# Mutating a minibinder against bovine peptidoglycan recognition protein 1

The target is peptidoglycan recognition protein 1 from Bos taurus.

Target sequence: QDCGSIVSRGKWGALASKCSQRLRQPVRYVVVSHTAGSVCNTPASCQRQAQNVQYYHVRERGWCDVGYNFLIGEDGLVYEGRGWNTLGAHSGPTWNPIAIGISFMGNYMHRVPPASALRAAQSLLACGAARGYLTPNYEVKGHRDVQQTLSPGDELYKIIQQWPHYRRV

Starting minibinder sequence: MSLREQIMLEIEHAQHDMNDAKTSSQRNRAAARALRLVGELDRRGLGARRYAKVFLRQLEKFHAKRPNPNFEAAMRELREMLAR

Predicted structure:
């Protein structure tokens, strides 16, 4: 895999994807969310948490796969969701076809993600741009910038607003 | 997860279900669930105010596009909660 240290779907025990809709690359936008659920800070717990999020999206929502393109654990690892090539379900019909959705596993209304999780997310995006999955001047949005939601949580939102690629809608 | 965190998660699920709903019936059910959960957070004193504000804006946005009597009642309840 071009971007190195992504925990593959097989490694975290993902259900097989049934998604067929593709993103047109390079993608111009990234939307940052949180899952609003449990944090996880070891590879074992984050593999389980990725499974839990996928279970909710697939079994309870009836989706073809976990909605996010990637998930970020507090273990400092990136978890492959739908990946770079597949249209996600994370920000509604306007943004899903034109954005990569990344979600931090946890609720960040009152919690700051550790530096390792923030570095993992930023390294993922830098790699995406270097490999042509994202445009060189891709724009980062918070989920709340594009839908009515508290996601990605107040603390994470304050941080991503300082990222050099952050642009309000 | 704590009880507060569990309720917060289910509120965000319900709000996202409102955003993703394909029919008025689906959206009304998701809105009703979100309202009950925000009310639960409020009754328990677990910090409902931010969730109520965002949910109210969500309802106002949908209602402005397509007026909905169910949303009128929910918006009234949320406004009363926020006024306290």
């Amino acid at each position: 895999q071009d971007c190195g240290s992504i925990v593959s779907r097989g490694k975290w025990g993902a259900l097989a994807s049934k998604c067929s809709q593709r993103l047109r690359q390079p993608v111009r936008y990234v939307v940052v969310s949180h899952t609003a659920g449990s944090v996880c800070n070891t590879p074992a717990s984050c593999q389980r948490q990725a499974q839990n999020v996928q279970y909710y999206h697939v079994r309870e929502r009836g989706w073809c796969d976990v909605g996010y393109n990637f998930l970020i654990g507090e273990d400092g690892l990136v978890y492959e969701g739908r990946g770079w090539n597949t249209l996600g379900a994370h920000s509604g019909p306007t943004w899903n076809p034109i954005a990569i959705g990344i979600s931090f596993m946890g609720n960040y209304m009152h919690r700051v993600p550790p530096a390792s999780a923030l570095r993992a997310a930023q390294s993922l995006l830098a790699c995406g741009a270097a490999r042509g999955y994202l445009t060189p001047n891709y724009e980062v949005k918070g989920h709340r910038d594009v839908q009515q939601t508290l996601s990605p949580g107040d603390e994470l939102y304050k941080i991503i607003q300082q990222w050099p690629h952050y642009r309000r809608v | 997860m704590s009880l507060r965190e569990q309720i917060m998660l289910e509120i965000e699920h319900a709000q996202h279900d409102m955003n993703d709903a394909k029919t008025s019936s689906q959206r009304n059910r998701a809105a009703a669930r979100a309202l009950r959960l925000v009310g639960e957070l409020d009754r328990r004193g677990l910090g409902a105010r931010r969730y109520a504000k965002v949910f109210l804006r969500q309802l106002e946005k949908f209602h402005a596009k397509r007026p909905n009597p169910n949303f009128e009642a929910a918006m009234r309840e949320l406004r009363e909660m926020l006024a306290r």

All structures and binding outcomes here are computed predictions, and none comes from an experiment.

## Round 1: arginine 4 to glutamine, leucine 9 to phenylalanine, arginine 50 to serine

The modelled interface probably deteriorates, so the starting design remains the current lead. In binder helix 1, Gln4 gives up arginine's faint contact with target His110, while Phe9 keeps leucine's packing against target Ala36 and Gly37 and also reaches Tyr56. In helix 3, Ser50 still touches target Leu150 but loses the salt bridge to Asp154, along with a potentially repulsive approach to Arg144. Binder Met8 also leaves target Met109. The losses may outweigh the added aromatic contact, though no mutation can be blamed individually.

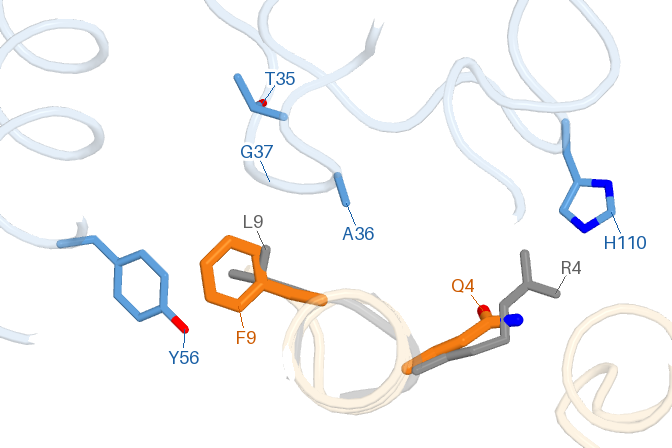
Leucine 9 to phenylalanine and arginine 4 to glutamine, with old side chains in gray, new ones in orange, and target Ala36, Gly37, Tyr56 and His110 in blue. These views use one predicted model apiece and draw its polar contacts as dashes; some don't hold up in repeat predictions, and the text doesn't count them.

## Round 2: arginine 4 to threonine

Predicted binding is about the same, and the mutation is not kept. Threonine drops the glancing contact with target His110, which apparently contributes little at this stage. Elsewhere, binder Met8 leaves target Met109, and binder His16 trades target His143 and Thr149 for a backbone hydrogen bond with Arg61.

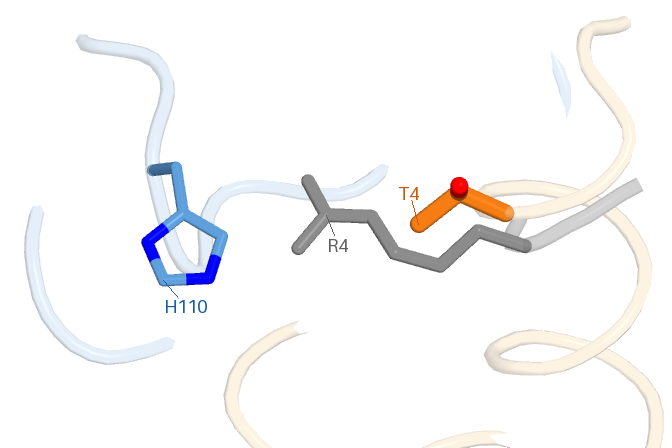
Arginine 4 to threonine, beside target His110.

## Round 3: glutamate 12 to methionine, valine 54 to histidine, lysine 61 to threonine

This variant is far less likely to bind, by the model, and is discarded. In the current lead, Glu12 of helix 1 hydrogen-bonds to the target's strand residue His34 and rests against it and Ala36. In helix 3, Val54 lies against target Thr149 and Leu150, and Lys61 grazes target Gln148.

The variant cannot be placed reliably, so its contacts are unknown. Methionine cannot reproduce glutamate's hydrogen bonding, and histidine is larger and more polar than valine. Either could disrupt the interface, but their effects are not separated.

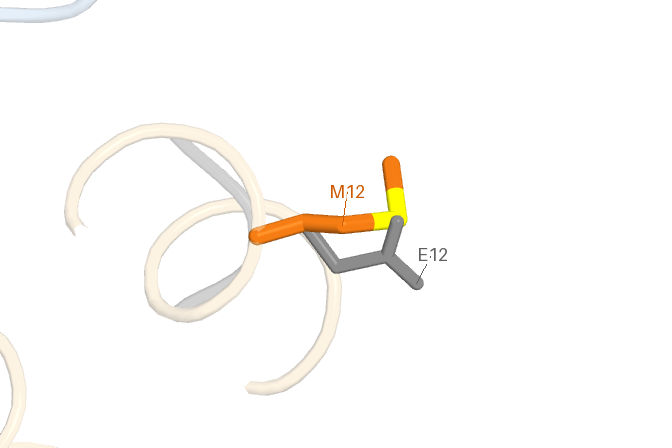
Glutamate 12 to methionine, with the old binder laid onto the new pose and no target residue close enough to draw.

## Round 4: leucine 9 to tryptophan, histidine 16 to glutamate, arginine 50 to glutamate

Together these mutations are predicted to weaken binding, and the current lead stays. Binder Trp9 keeps target Ala36 and exchanges Gly37 for Tyr56. Further along helix 1, Glu16 forms a salt bridge with target Arg61, replacing histidine's contacts with His143 and Thr149. Binder Glu12 also stops packing against target His34.

At binder position 50, charge reversal turns a salt bridge with target Asp154 into a close approach of negative charges. That repulsion is a plausible cost, although the other mutations may contribute.

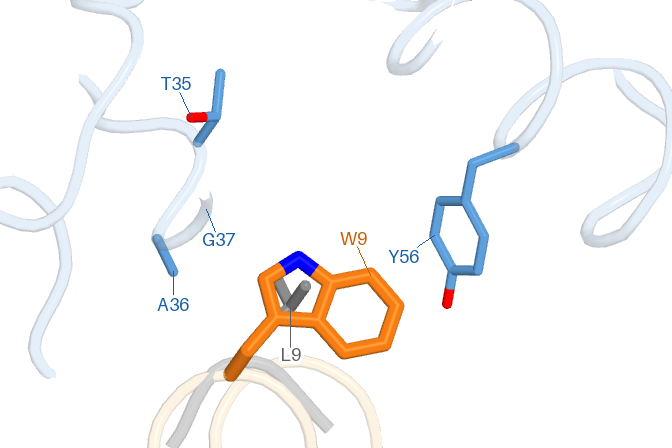
Leucine 9 to tryptophan, with target Thr35, Ala36, Gly37 and Tyr56.

## Round 5: aspartate 17 to glutamine

The modelled interface holds level, and aspartate stays. Asp17, in binder helix 1, forms a salt bridge with target Arg61. Neutral glutamine instead leans on that arginine and hydrogen-bonds to target Tyr56, while binder Met8 loses target Met109. The new contacts may roughly repay the lost ones.

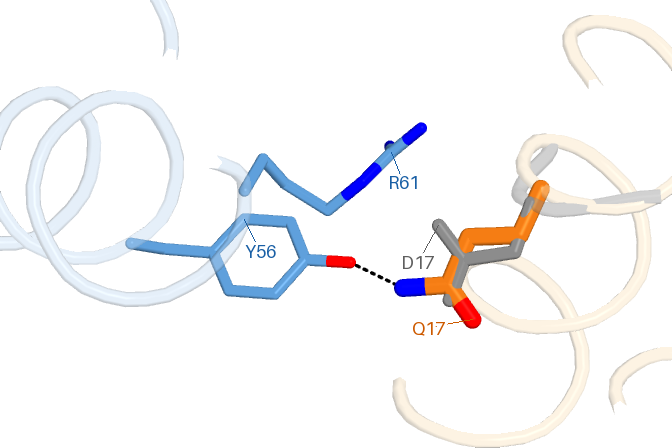
Aspartate 17 to glutamine, near target Tyr56 and Arg61.

## Round 6: arginine 4 to glutamine, glutamate 5 to leucine, valine 54 to isoleucine

By the model, this variant is about as likely to bind as the current lead, which it does not replace. Leu5 in helix 1 meets target Asn107, where glutamate had no stable contact. The larger Ile54 adds target Gln148 to valine's partners, Thr149 and Leu150. Meanwhile, Gln4 loses the light touch on target His110, and binder Met1 leaves target Ser38. New packing does not necessarily bring a net gain.

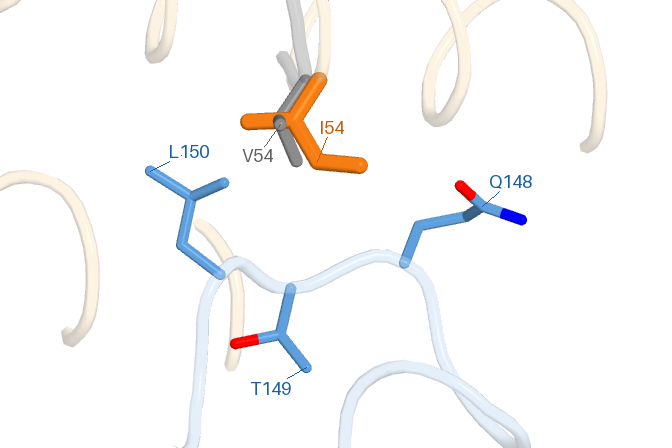
Valine 54 to isoleucine, with target Gln148, Thr149 and Leu150.

## Round 7: histidine 13 to arginine, phenylalanine 55 to leucine, phenylalanine 62 to leucine

The design is predicted to bind better and becomes the current lead, carrying all three mutations forward. Arg13 in helix 1 lies against target Tyr56, as histidine did. Positions 55 and 62 in helix 3 make no lasting target contact before or after.

The contacts therefore do not explain the gain. Arginine may sit more favorably on the aromatic ring, or the leucines may adjust the binder's own packing, but the credit belongs to the set.

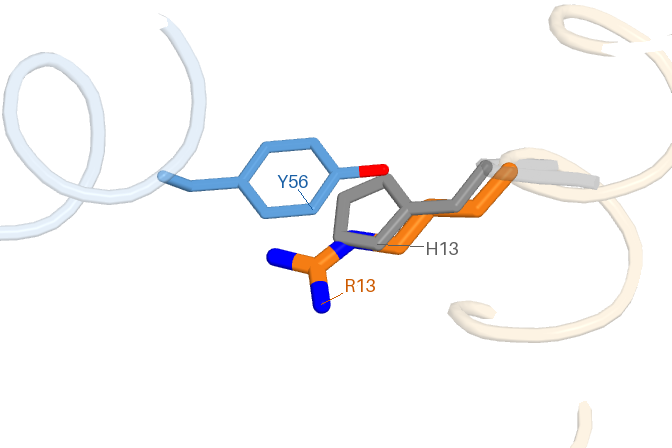
Histidine 13 to arginine, beside target Tyr56.

## Round 8: aspartate 42 to glutamine

Little changes in predicted binding, so the mutation is dropped. Neither side chain at this helix 2 position engages the target. Elsewhere, binder Arg4 settles against target His110, while binder Asn19 loses a hydrogen bond to the target's Gln148 backbone and binder Asp20 loses its salt bridge with target Arg61.

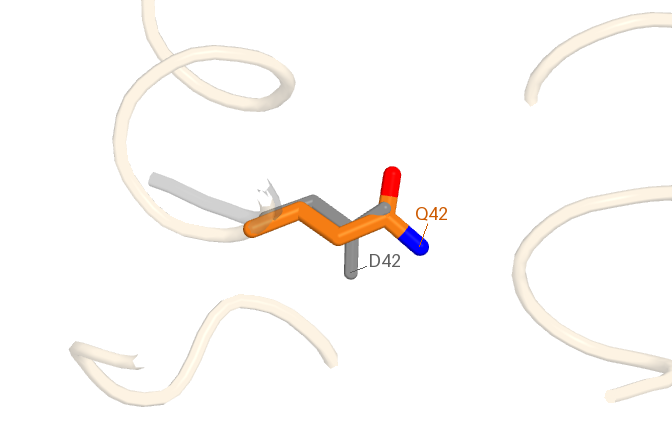
Aspartate 42 to glutamine, with no target residue near enough to draw.

## Round 9: histidine 16 to serine

The modelled interface improves slightly, making this the current lead. Histidine rested against target His143 and hydrogen-bonded to Thr149. Serine instead hydrogen-bonds to Arg61, on a target helix, while binder Asn19 loses its bond to the target's Gln148 backbone. A small, neutral hydroxyl side chain may fit beside Arg61 more comfortably than a ring does.

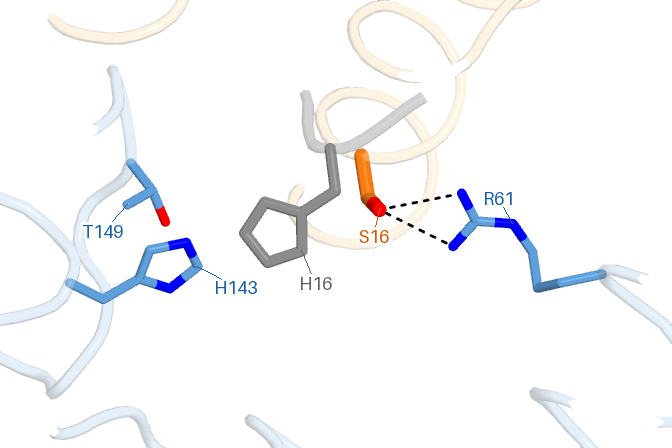
Histidine 16 to serine, among target Arg61, His143 and Thr149.

## Round 10: arginine 27 to tyrosine

Binding is predicted to be essentially unchanged, and arginine is retained. This helix 2 position has no persistent target contact with either residue, which may explain its tolerance. Binder Asn19 regains the target's Gln148 backbone and binder Arg50 reaches target Met109, without evident benefit.

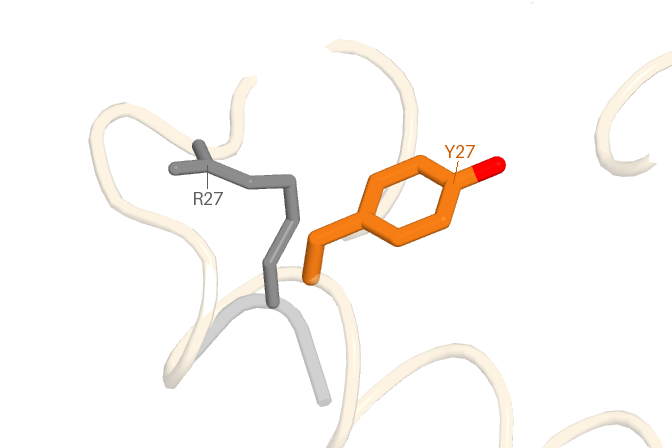
Arginine 27 to tyrosine, with no target residue within drawing range.

## Round 11: aspartate 17 to leucine, arginine 57 to leucine, glutamine 58 to leucine

The model finds binding about equally likely, and none of these leucines is kept. Leu17 replaces the salt bridge to target Arg61 with packing, and binder Ser16 gains a backbone hydrogen bond with that arginine. In helix 3, Leu57 only brushes target Gln148, where arginine made fuller contact, and Leu58 preserves glutamine's packing there. As in round 5, the charge at binder position 17 appears replaceable.

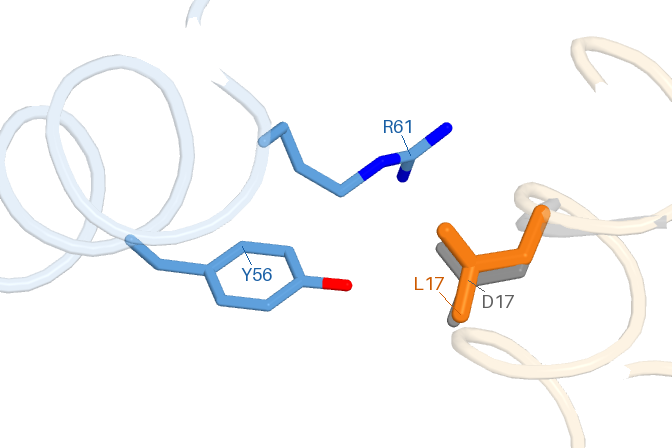
Aspartate 17 to leucine, near target Tyr56 and Arg61.

## Round 12: methionine 8 to glutamate

This mutation is predicted to strengthen binding and joins the current lead. Met8 in helix 1 lay against target Met109, whereas glutamate hydrogen-bonds to Asn107 and His110 in the same target loop. Packing also develops between binder Arg4 and target His110, binder Glu5 and target Asn107, and binder Tyr51 and target Met109. Binder Glu12 loses target Ala36.

A carboxylate can accept hydrogen bonds from both asparagine and histidine, so it may anchor this loop better than methionine, whose contact slipped in several earlier variants.

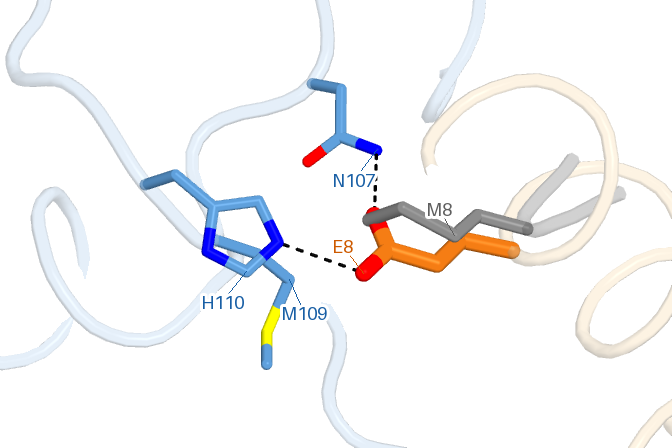
Methionine 8 to glutamate, with target Asn107, Met109 and His110.

## Round 13: arginine 50 to histidine

The modelled interface is much the same in quality, and arginine stays. His50 keeps the packing against target Leu150, substitutes a hydrogen bond for the Asp154 salt bridge, and removes the like-charge approach to Arg144. Less attraction may be balanced by less repulsion. Binder Glu12 also gains packing against target His34, while binder Arg57 loses its packing against target Gln148.

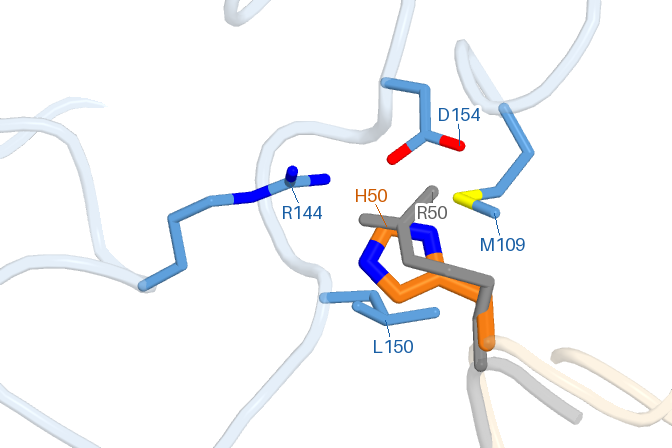
Arginine 50 to histidine, among target Met109, Arg144, Leu150 and Asp154.

## Round 14: arginine 4 to histidine, glutamate 8 to glutamine, serine 16 to aspartate

The variant is predicted to bind worse and is set aside. His4 loses arginine's hydrogen bond and packing with target His110. Gln8 merely skims target Asn107, without glutamate's hydrogen bonds. Asp16 gives up serine's bonds to target Arg61 and, despite its complementary charge, only grazes that residue, His143 and Thr149.

Binder Glu5, Gln15 and Tyr51 also lose contacts, while Glu12 and Asn19 gain some. The loss of hydrogen bonding along helix 1 is a likely cause, though each mutation's share is unknown.

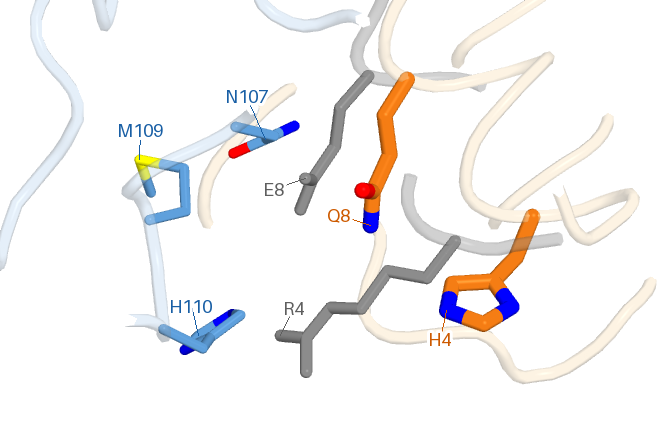
Glutamate 8 to glutamine and arginine 4 to histidine, with target Asn107, Met109 and His110.

## Round 15: tyrosine 51 to arginine

Predicted binding hardly moves, and the current lead stands. Arg51 in helix 3 keeps tyrosine's contact with target Leu150 but not Met109. Binder Arg4 and Glu5 release target His110 and Asn107, respectively, while binder Asp17 gains packing against target Arg61. The lost contacts may thus be secondary to those of binder Glu8.

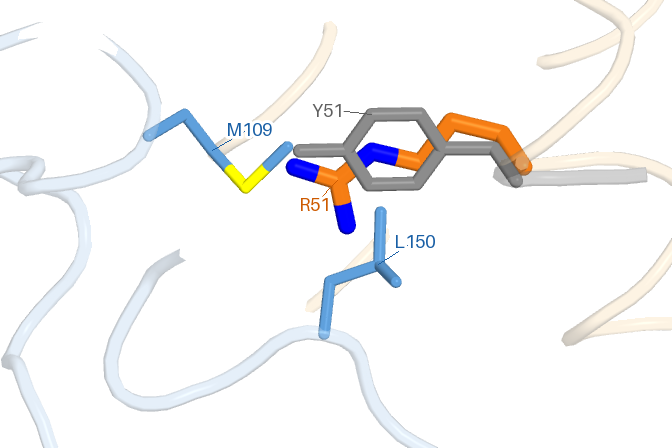
Tyrosine 51 to arginine, beside target Met109 and Leu150.

## The resulting design

The best design overall comes from round 12: MSLREQIELEIERAQSDMNDAKTSSQRNRAAARALRLVGELDRRGLGARRYAKVLLRQLEKLHAKRPNPNFEAAMRELREMLAR

It carries methionine 8 to glutamate, histidine 13 to arginine, histidine 16 to serine, phenylalanine 55 to leucine and phenylalanine 62 to leucine. It is predicted to bind far better than the starting design, and its interface is modelled with confidence.

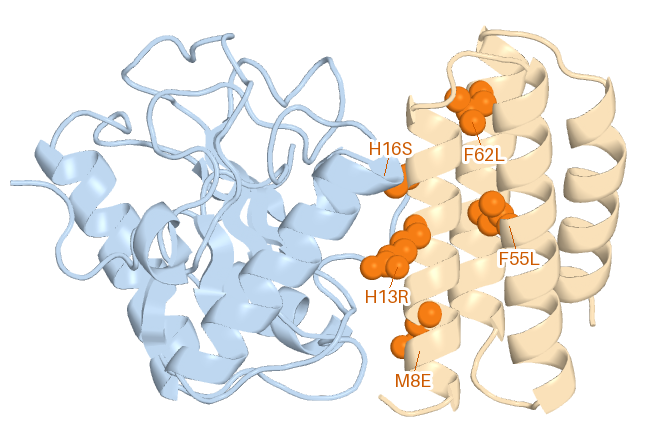
The whole final complex, with the target in pale blue, the binder in pale orange, and side chains that differ from the start as orange spheres.

## What this target wants from a binder

The predictions favor an interface carried by binder helices 1 and 3. On helix 1, single mutations support glutamate at position 8, facing target Asn107 and His110, and more modestly serine at 16, facing target Arg61. Binder Asp17 and Asp20 also pair with that arginine, although position 17 tolerates neutral residues. The best design retains Leu9 against target Ala36 and Gly37, and Glu12 bonded to target His34. Binder Arg13, against target Tyr56, is supported only together with Leu55 and Leu62.

On helix 3, the predictions favor valine or isoleucine at 54, against target Thr149 and Leu150, and a residue at 50 that can bond to target Asp154, such as arginine or histidine. Position 51 covers target Leu150 with either tyrosine or arginine, and positions 57 and 58 meet target Gln148.

What to avoid is less certain, because every predicted setback involves several mutations. The results argue against an acid at binder position 16 or 50, a large aromatic at 9, removing the hydrogen bonding of Glu8, and especially combining methionine at 12, histidine at 54 and threonine at 61.